# Nanobody contacts on a Rap1a/Tai family immunity protein

An aspartate on a helix of the target, a Rap1a/Tai family immunity protein from Microvirga arabica, hydrogen-bonds to the backbone of the starting nanobody's CDR3 loop. Around it lie nonpolar side chains and loops bearing further acidic residues.

Target sequence: MISKISKISVYVLLMLGASSSINVTLAYFTQGEHLHKTCTTDPFSALRYVLGVVDAHEWDYIANDMPNSKICIPDEANGAQIRDTVCKYISDNPHVRHLPAVRLTFNSLESAFPCGGNTNRDLP

Starting nanobody: QVQLVESGGGLVQTGDSLRLSCAASGRSVSSLSMGWFRQAPGKERELVAAIFKLIDPPYYADFAKGRFTISRDNAKNMLYLRMSSLKPEDTAVYYCAATRLVLPPLGPELYQYWGQGTQVTVSS

This is the structural model for those sequences.
């Protein structure tokens, strides 16, 4: 029945839910601050996000038949270790938390798990 | 780069047990997510079981639960499928497959490396 009145009420509800939806929209951008909070409140979701970044990066190399990407995860590492590496980096560096979570995820993992190819580098 | 060679297939009777083996070369099995697929005549290739690089526990298709066990031997660089209580409907070509992806890949399109397959025939 009267859709125009419903539209105004729905628009106001969407604007009030837009406080929630604005928070969801900000979380949709997935900044470092959001991942920082997720690392403690929902470690399983943080894990899935981090592994998704790894797969997206790895796929470019797989699609081009290259043996390694820029992230070389050790054979003995597990998913929790990979997540915790990213989460600790963001925790230790509050000044970067406004940057995109994907950038922080990639940079921390490439730094912690670099692929060899430089003979001057000692591996841990 | 990764090569997979299956063995252990053959003709068996209903109720028998069989162990399939997959020898991997080029990369450590611990650096990969790996699975067993099967394809019966006139059917699509379907996932039987998988072990994931970063996520536990292994995956089993409903028809495999309680009868089949997937396992990995990192020292020998082998993947195994132990099949028990075999039925005629288990008759298929069984394929070993591997991927560098770390999120659980359940479809054959997500696996980059494939063996040639080994025939399992279960007679009544």
């Amino acid at each position: 029945m009267i859709s125009k009145i419903s539209k105004i009420s729905v628009y106001v509800l969407l604007m009030l839910g837009a406080s929630s939806s604005i928070n969801v929209t900000l979380a949709y951008f997935t900044q470092g601050e959001h991942l920082h909070k997720t690392c403690t409140t929902d470690p399983f979701s943080a894990l899935r996000y981090v592994l998704g970044v790894v797969d997206a990066h790895e796929w470019d190399y797989i699609a081009n038949d290259m043996p390694n990407s820029k992230i070389c995860i050790p054979d003995e590492a597990n998913g929790a270790q990979i997540r915790d590496t990213v989460c600790k980096y963001i925790s230790d560096n509050p000044h970067v938390r406004h940057l995109p979570a994907v950038r922080l995820t990639f940079n921390s993992l490439e730094s912690a798990f670099p692929c060899g190819g430089n003979t001057n580098r000692d591996l841990p | 780069q990764v090569q997979l060679v299956e063995s252990g297939g053959g003709l068996v009777q209903t109720g028998d047990s069989l162990r399939l083996s997959c020898a991997a070369s080029g990369r450590s099995v611990s650096s990969l997510s790996m699975g067993w697929f099967r394809q019966a005549p006139g059917k699509e290739r379907e996932l039987v079981a998988a072990i994931f690089k970063l996520i536990d526990p292994p995956y089993y298709a409903d028809f495999a639960k309680g009868r089949f066990t997937i396992s990995r031997d990192n020292a020998k660089n082998m993947l195994y499928l132990r099949m028990s209580s075999l039925k005629p409907e288990d008759t298929a070509v069984y394929y070993c497959a591997a991927t560098r992806l770390v999120l659980p890949p359940l479809g054959p399109e997500l696996y980059q490396y494939w063996g040639q397959g080994t025939q399992v025939t279960v007679s009544s």

Every structure here is predicted, and each binding outcome is computed from the modelled interface rather than measured. Residues are numbered sequentially along each chain, not by an antibody scheme. Each variant is made from, and compared with, the working design, meaning the best so far.

## CDR3 along the target helix

The first variant combines I55G in CDR2 with V102A and L103F in CDR3. All three original residues touch target Leu51. Binder Val102 also meets target Val54, binder Leu103 meets target Gly52 and Asp55, and both backbones hydrogen-bond to that aspartate.

Predicted binding is much weaker, and no reliable pose emerges. Lost nonpolar surface or crowding by the new ring could be responsible, but the replacements cannot be judged separately.

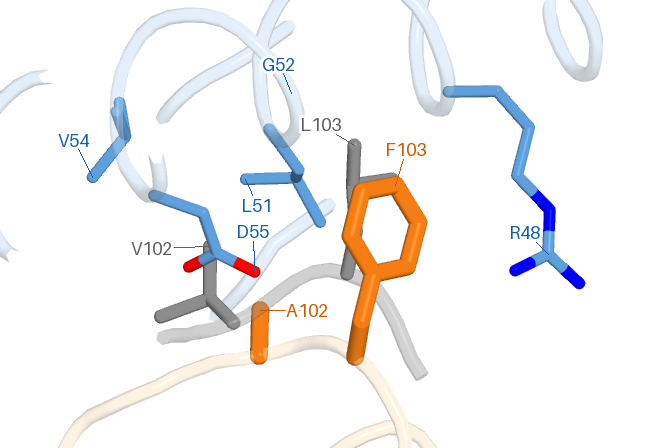
L103F and V102A near target Leu51, Val54 and Asp55, with old side chains gray, new ones orange and target residues blue. Only one of the repeated predictions is pictured each time, with dashes for its possible hydrogen bonds; some don't hold up in repeat predictions, and the text doesn't count them.

The next variant pairs L101T with Q112S. Binder Leu101 and Gln112 both rest against target Ile62, and the leucine also touches target Asp55. The result is a large predicted loss, with no dependable placement of the nanobody. The shorter side chains may leave that isoleucine poorly covered.

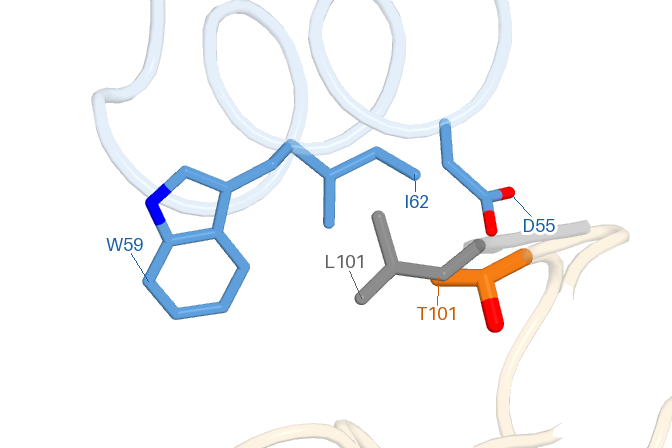
L101T beside target Asp55, Trp59 and Ile62.

Another variant brings together I55L, R100Y and L101F. Binder Ile55 touches target Leu51, and binder Leu101 touches target Asp55 and Ile62. Binder Arg100 lies against target Ile62, forms a salt bridge with target Glu58 and hydrogen-bonds to the backbone of target Met66.

By the model, this variant is far less likely to bind, and its pose is too uncertain to read. Rigid rings may fit poorly where flexible side chains sat, and the positive charge is gone too.

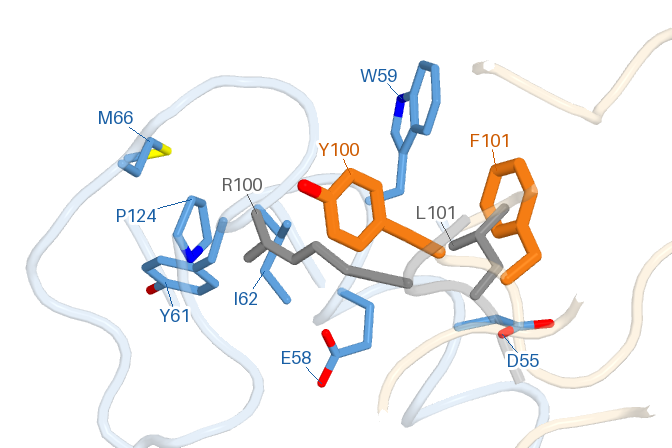
R100Y and L101F among target Asp55, Glu58, Trp59, Ile62 and Met66.

R100K alone keeps the positive charge of the binder arginine that contacts target Glu58, Ile62 and Met66. Predicted binding is sharply reduced, again without a trustworthy pose. Charge is apparently insufficient, perhaps because lysine lacks arginine's reach and flat, hydrogen-bonding guanidinium group. The starting nanobody remains the working design.

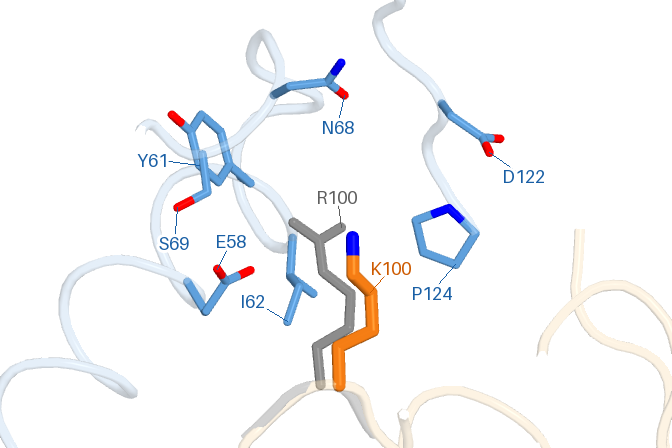
R100K near target Glu58, Tyr61, Ile62 and Asn68.

## The target's Asp75 loop and Arg48

S30K in CDR1 comes with P104F in CDR3. Binder Ser30 hydrogen-bonds to target Asp75, while binder Pro104 has no consistent partner. The pair brings a predicted gain, and both replacements enter the working design.

Binder Lys30 lies against target Asp75 and forms a salt bridge with target Glu76, while binder Phe104 only grazes target Arg48. Binder Leu103 gains contact with that arginine, although CDR3 loses some packing around target Gly52, Val54 and Asp55. Matching the acidic loop with a positive charge is a plausible reason, but replacing proline may also contribute.

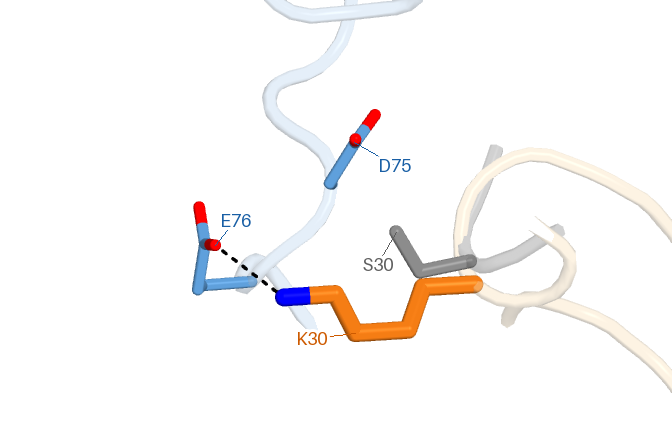
S30K beside target Asp75 and Glu76.

K53N changes a CDR2 lysine that now touches target Ile73 and hydrogen-bonds to the backbone of target Pro74. The replacement is expected to reduce affinity greatly and is dropped. Binder Asn53 makes no lasting contact, and binder Val102 loses its packing with target Leu51. Asparagine is probably too short to reach the loop.

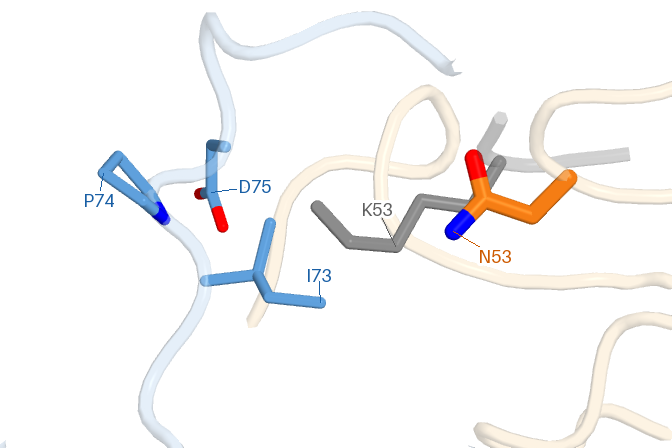
K53N near target Ile73, Pro74 and Asp75.

L103N puts a polar amide where the binder's leucine touches target Arg48 and Leu51. Predicted binding is improved, and the replacement is carried forward.

Binder Asn103 hydrogen-bonds to the side chain and backbone of target Arg48, fits against target Leu51 and Gly52, and keeps its backbone bond to target Asp55. A similarly sized residue that satisfies polar partners likely suits this spot. Elsewhere, binder Ile55 reaches target Phe44, and binder Tyr113 hydrogen-bonds to target Asp65. Binder Arg100 trades its salt bridge with target Glu58 for a hydrogen bond to target Asn68, suggesting that the bridge is dispensable. Binder Lys53 loses its packing with target Ile73.

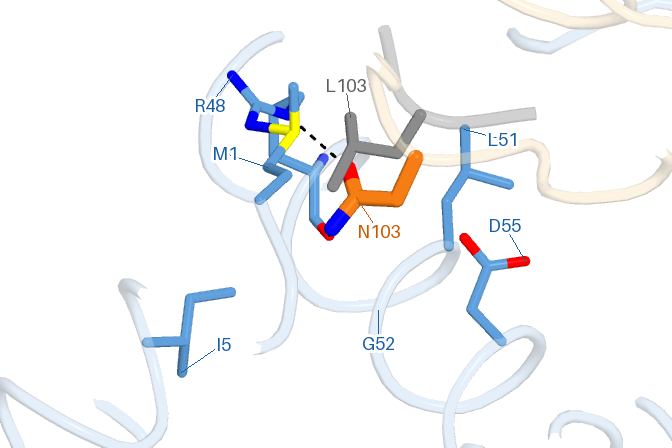
L103N among target Arg48, Leu51, Gly52 and Asp55.

## The rim of the interface

L110Y alters a CDR3 leucine with no regular target contact. Predicted binding is weaker, so leucine stays. The tyrosine finds no steady partner either, while the backbone of binder Gln1 gains a hydrogen bond to target Asp65. These contacts do not explain the loss.

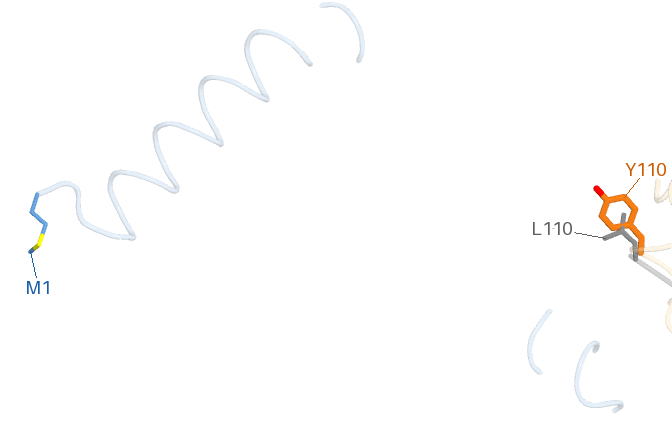
L110Y shown with target Met1.

S31L, F104Y and Y113E arrive together. Binder Ser31 brushes target Asp75, binder Phe104 now rests on target Arg48, and binder Tyr113 touches and hydrogen-bonds to target Asp65. A large predicted loss leaves the working design as it is.

Binder Leu31 and Tyr104 contact the same partners as their predecessors, but binder Glu113 disengages. Repulsion from target Asp65 is a reasonable suspect, although no variant isolates it.

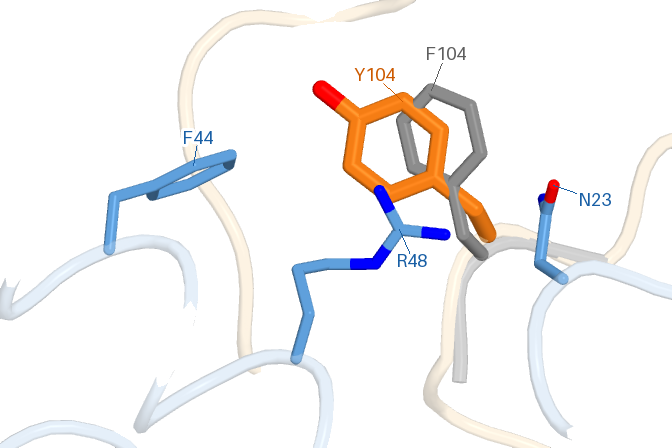
F104Y near target Phe44 and Arg48, with the old binder laid onto the new pose.

## Loop backbones and the neighbouring helix

The next variant carries L32Y, K53R and V102L. Binder Leu32 has no stable target contact, and binder Lys53 now only skims target Ile73, Pro74 and Asp75. Binder Val102 touches target Leu51 and bonds through its backbone to target Asp55. The combination is expected to enhance affinity, and all three replacements join the working design.

Binder Arg53 lies against target Ile73, hydrogen-bonds to the backbones of target Ile73 and Pro74, and forms a salt bridge with target Asp75. Binder Ser31 also gains a hydrogen bond to that aspartate. Binder Leu102 keeps valine's contacts and adds target Val54, while binder Tyr32 remains unengaged. Better polar pairing and fuller nonpolar packing may both help.

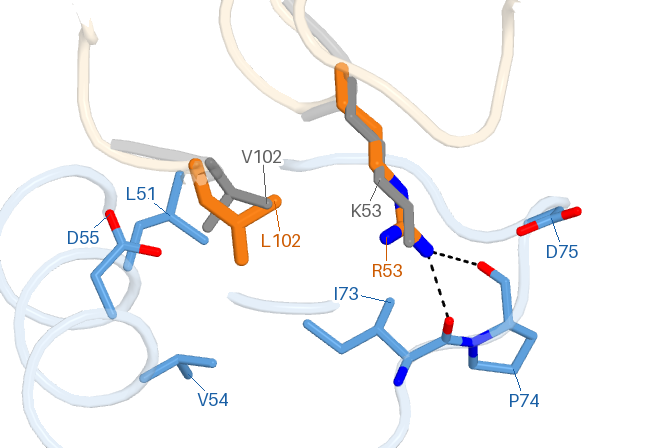
V102L and K53R with target Leu51, Val54, Asp55, Ile73, Pro74 and Asp75.

R100H replaces the binder arginine that touches target Ile62 and hydrogen-bonds to target Asn68 and the Met66 backbone. Predicted binding is reduced, and arginine is retained. Binder His100 still meets target Ile62, but its hydrogen bond goes to target Asp65 instead. Like lysine, histidine probably cannot reproduce arginine's reach and bonding geometry.

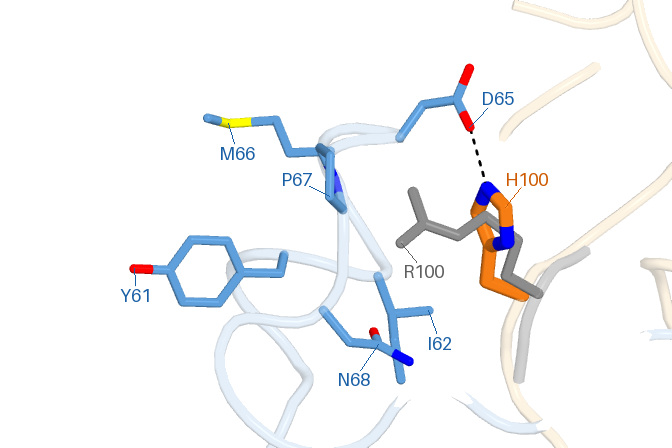
R100H near target Ile62, Asp65, Met66 and Asn68.

## The surface around target Leu51

I55G, L102A and N103F install the same residues as the first variant, in a different background. Binder Ile55, Leu102 and Asn103 all touch target Leu51, and they also contact target Phe44, Val54 and Arg48, respectively. The model makes this variant much less likely to bind, and it is set aside.

The pose shifts. Binder Gly55 loses contact, Ala102 keeps only its backbone bond, and Phe103 touches target Arg48 without hydrogen-bonding to it. The bonds to target Asp55 survive, which suggests that they cannot compensate for poorly matched side chains.

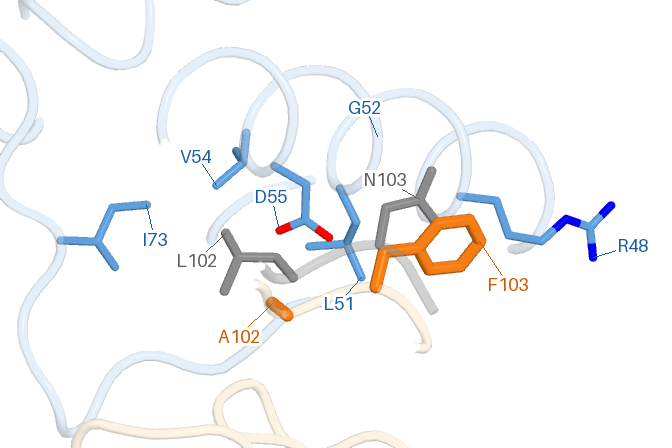
N103F and L102A among target Arg48, Leu51, Val54 and Asp55.

L54F is paired with F104D. Binder Leu54 sits among target Leu51, Ile73, Asn78 and Gly79, while binder Phe104 leans on target Arg48. Predicted binding is weaker, and neither replacement is kept.

Binder Phe54 adds target Ile82 to its partners, and binder Asp104 forms a salt bridge with target Arg48, but binder Arg53 stops packing against target Ile73. The larger ring may displace its neighbour, or the salt bridge may not repay the cost of stripping water from the charges.

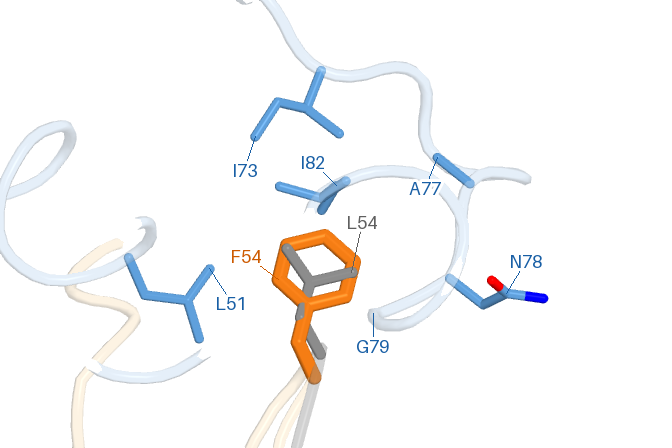
L54F among target Leu51, Ile73, Asn78, Gly79 and Ile82.

Another variant combines R53K, I55F and Q112Y. Binder Arg53 engages target Ile73 through Asp75, binder Ile55 touches target Phe44 and Leu51, and binder Gln112 meets target Ile62. Predicted binding is greatly reduced, so the working design stands.

Binder Lys53 keeps the salt bridge but lacks the bonds to the loop backbone. Binder Phe55 exchanges target Phe44 for Leu47, and binder Tyr112 moves to target Ala63. Binder Leu54 and Arg100 also lose packing. Lost hydrogen bonds and added bulk may together unsettle the fit.

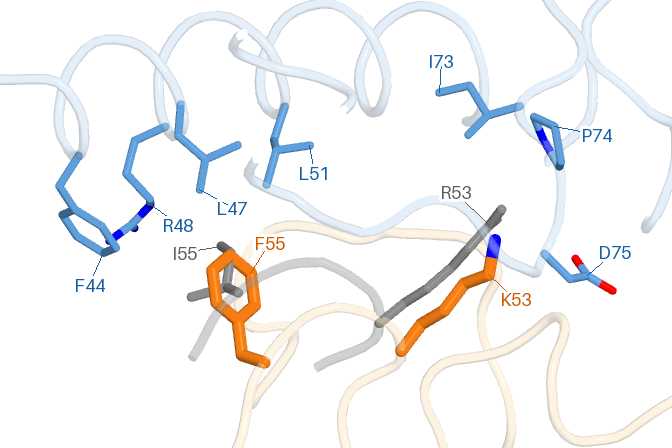
I55F and R53K with target Phe44, Leu47, Leu51, Ile73 and Asp75.

R53G and L54Q change adjacent binder residues: the arginine bonded to the target's Asp75 loop and the leucine among target Leu51, Ile73, Asn78 and Gly79. The predicted loss is large, and the variant is discarded.

Binder Gly53 has no steady partner, and binder Gln54 touches only target Asn78. The pose shifts, and CDR1 makes new polar contacts, including a salt bridge from binder Arg27 to target Asp75. These apparently cannot replace the anchoring by CDR2.

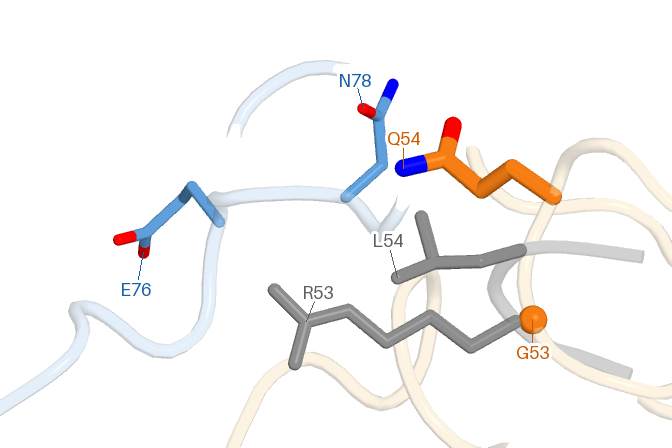
L54Q and R53G near target Glu76 and Asn78, with the old binder laid onto the new pose.

## The whole interface

The best design carries S30K, L32Y, K53R, V102L, L103N and P104F, and its predicted binding is much stronger than that of the starting nanobody.

Final sequence: QVQLVESGGGLVQTGDSLRLSCAASGRSVKSYSMGWFRQAPGKERELVAAIFRLIDPPYYADFAKGRFTISRDNAKNMLYLRMSSLKPEDTAVYYCAATRLLNFPLGPELYQYWGQGTQVTVSS

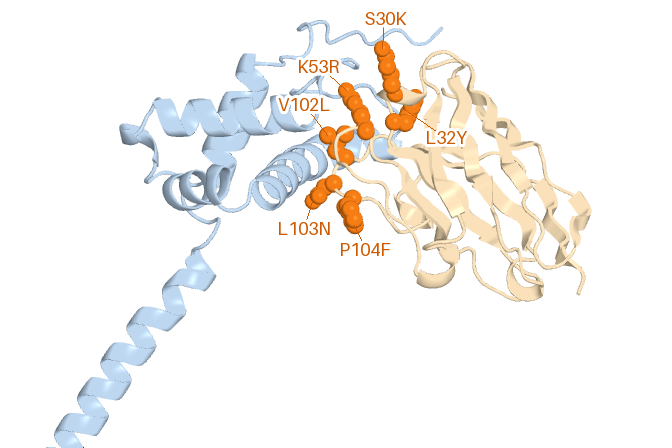
The final complex, with the target pale blue, the binder pale orange and side chains that differ from the start as orange spheres.

The predictions favor aliphatic side chains around target Leu51, supplied by binder Leu54, Ile55 and Leu102, with the backbone at binder positions 102 and 103 bonded to target Asp55. Beside target Arg48, they favor a compact amide, binder Asn103. Along the target's Asp75 loop, they favor long, positive side chains, binder Lys30 and Arg53, although both arrive with other replacements. Near target Ile62 and the following loop, they favor keeping binder Arg100 and, on less direct evidence, Leu101, Gln112 and Tyr113.

They disfavor lysine or histidine at binder position 100, short residues at 53 and tyrosine at 110. Combined replacements also argue against shrinking the nonpolar core, filling it with aromatic rings or placing an acid opposite target Asp65.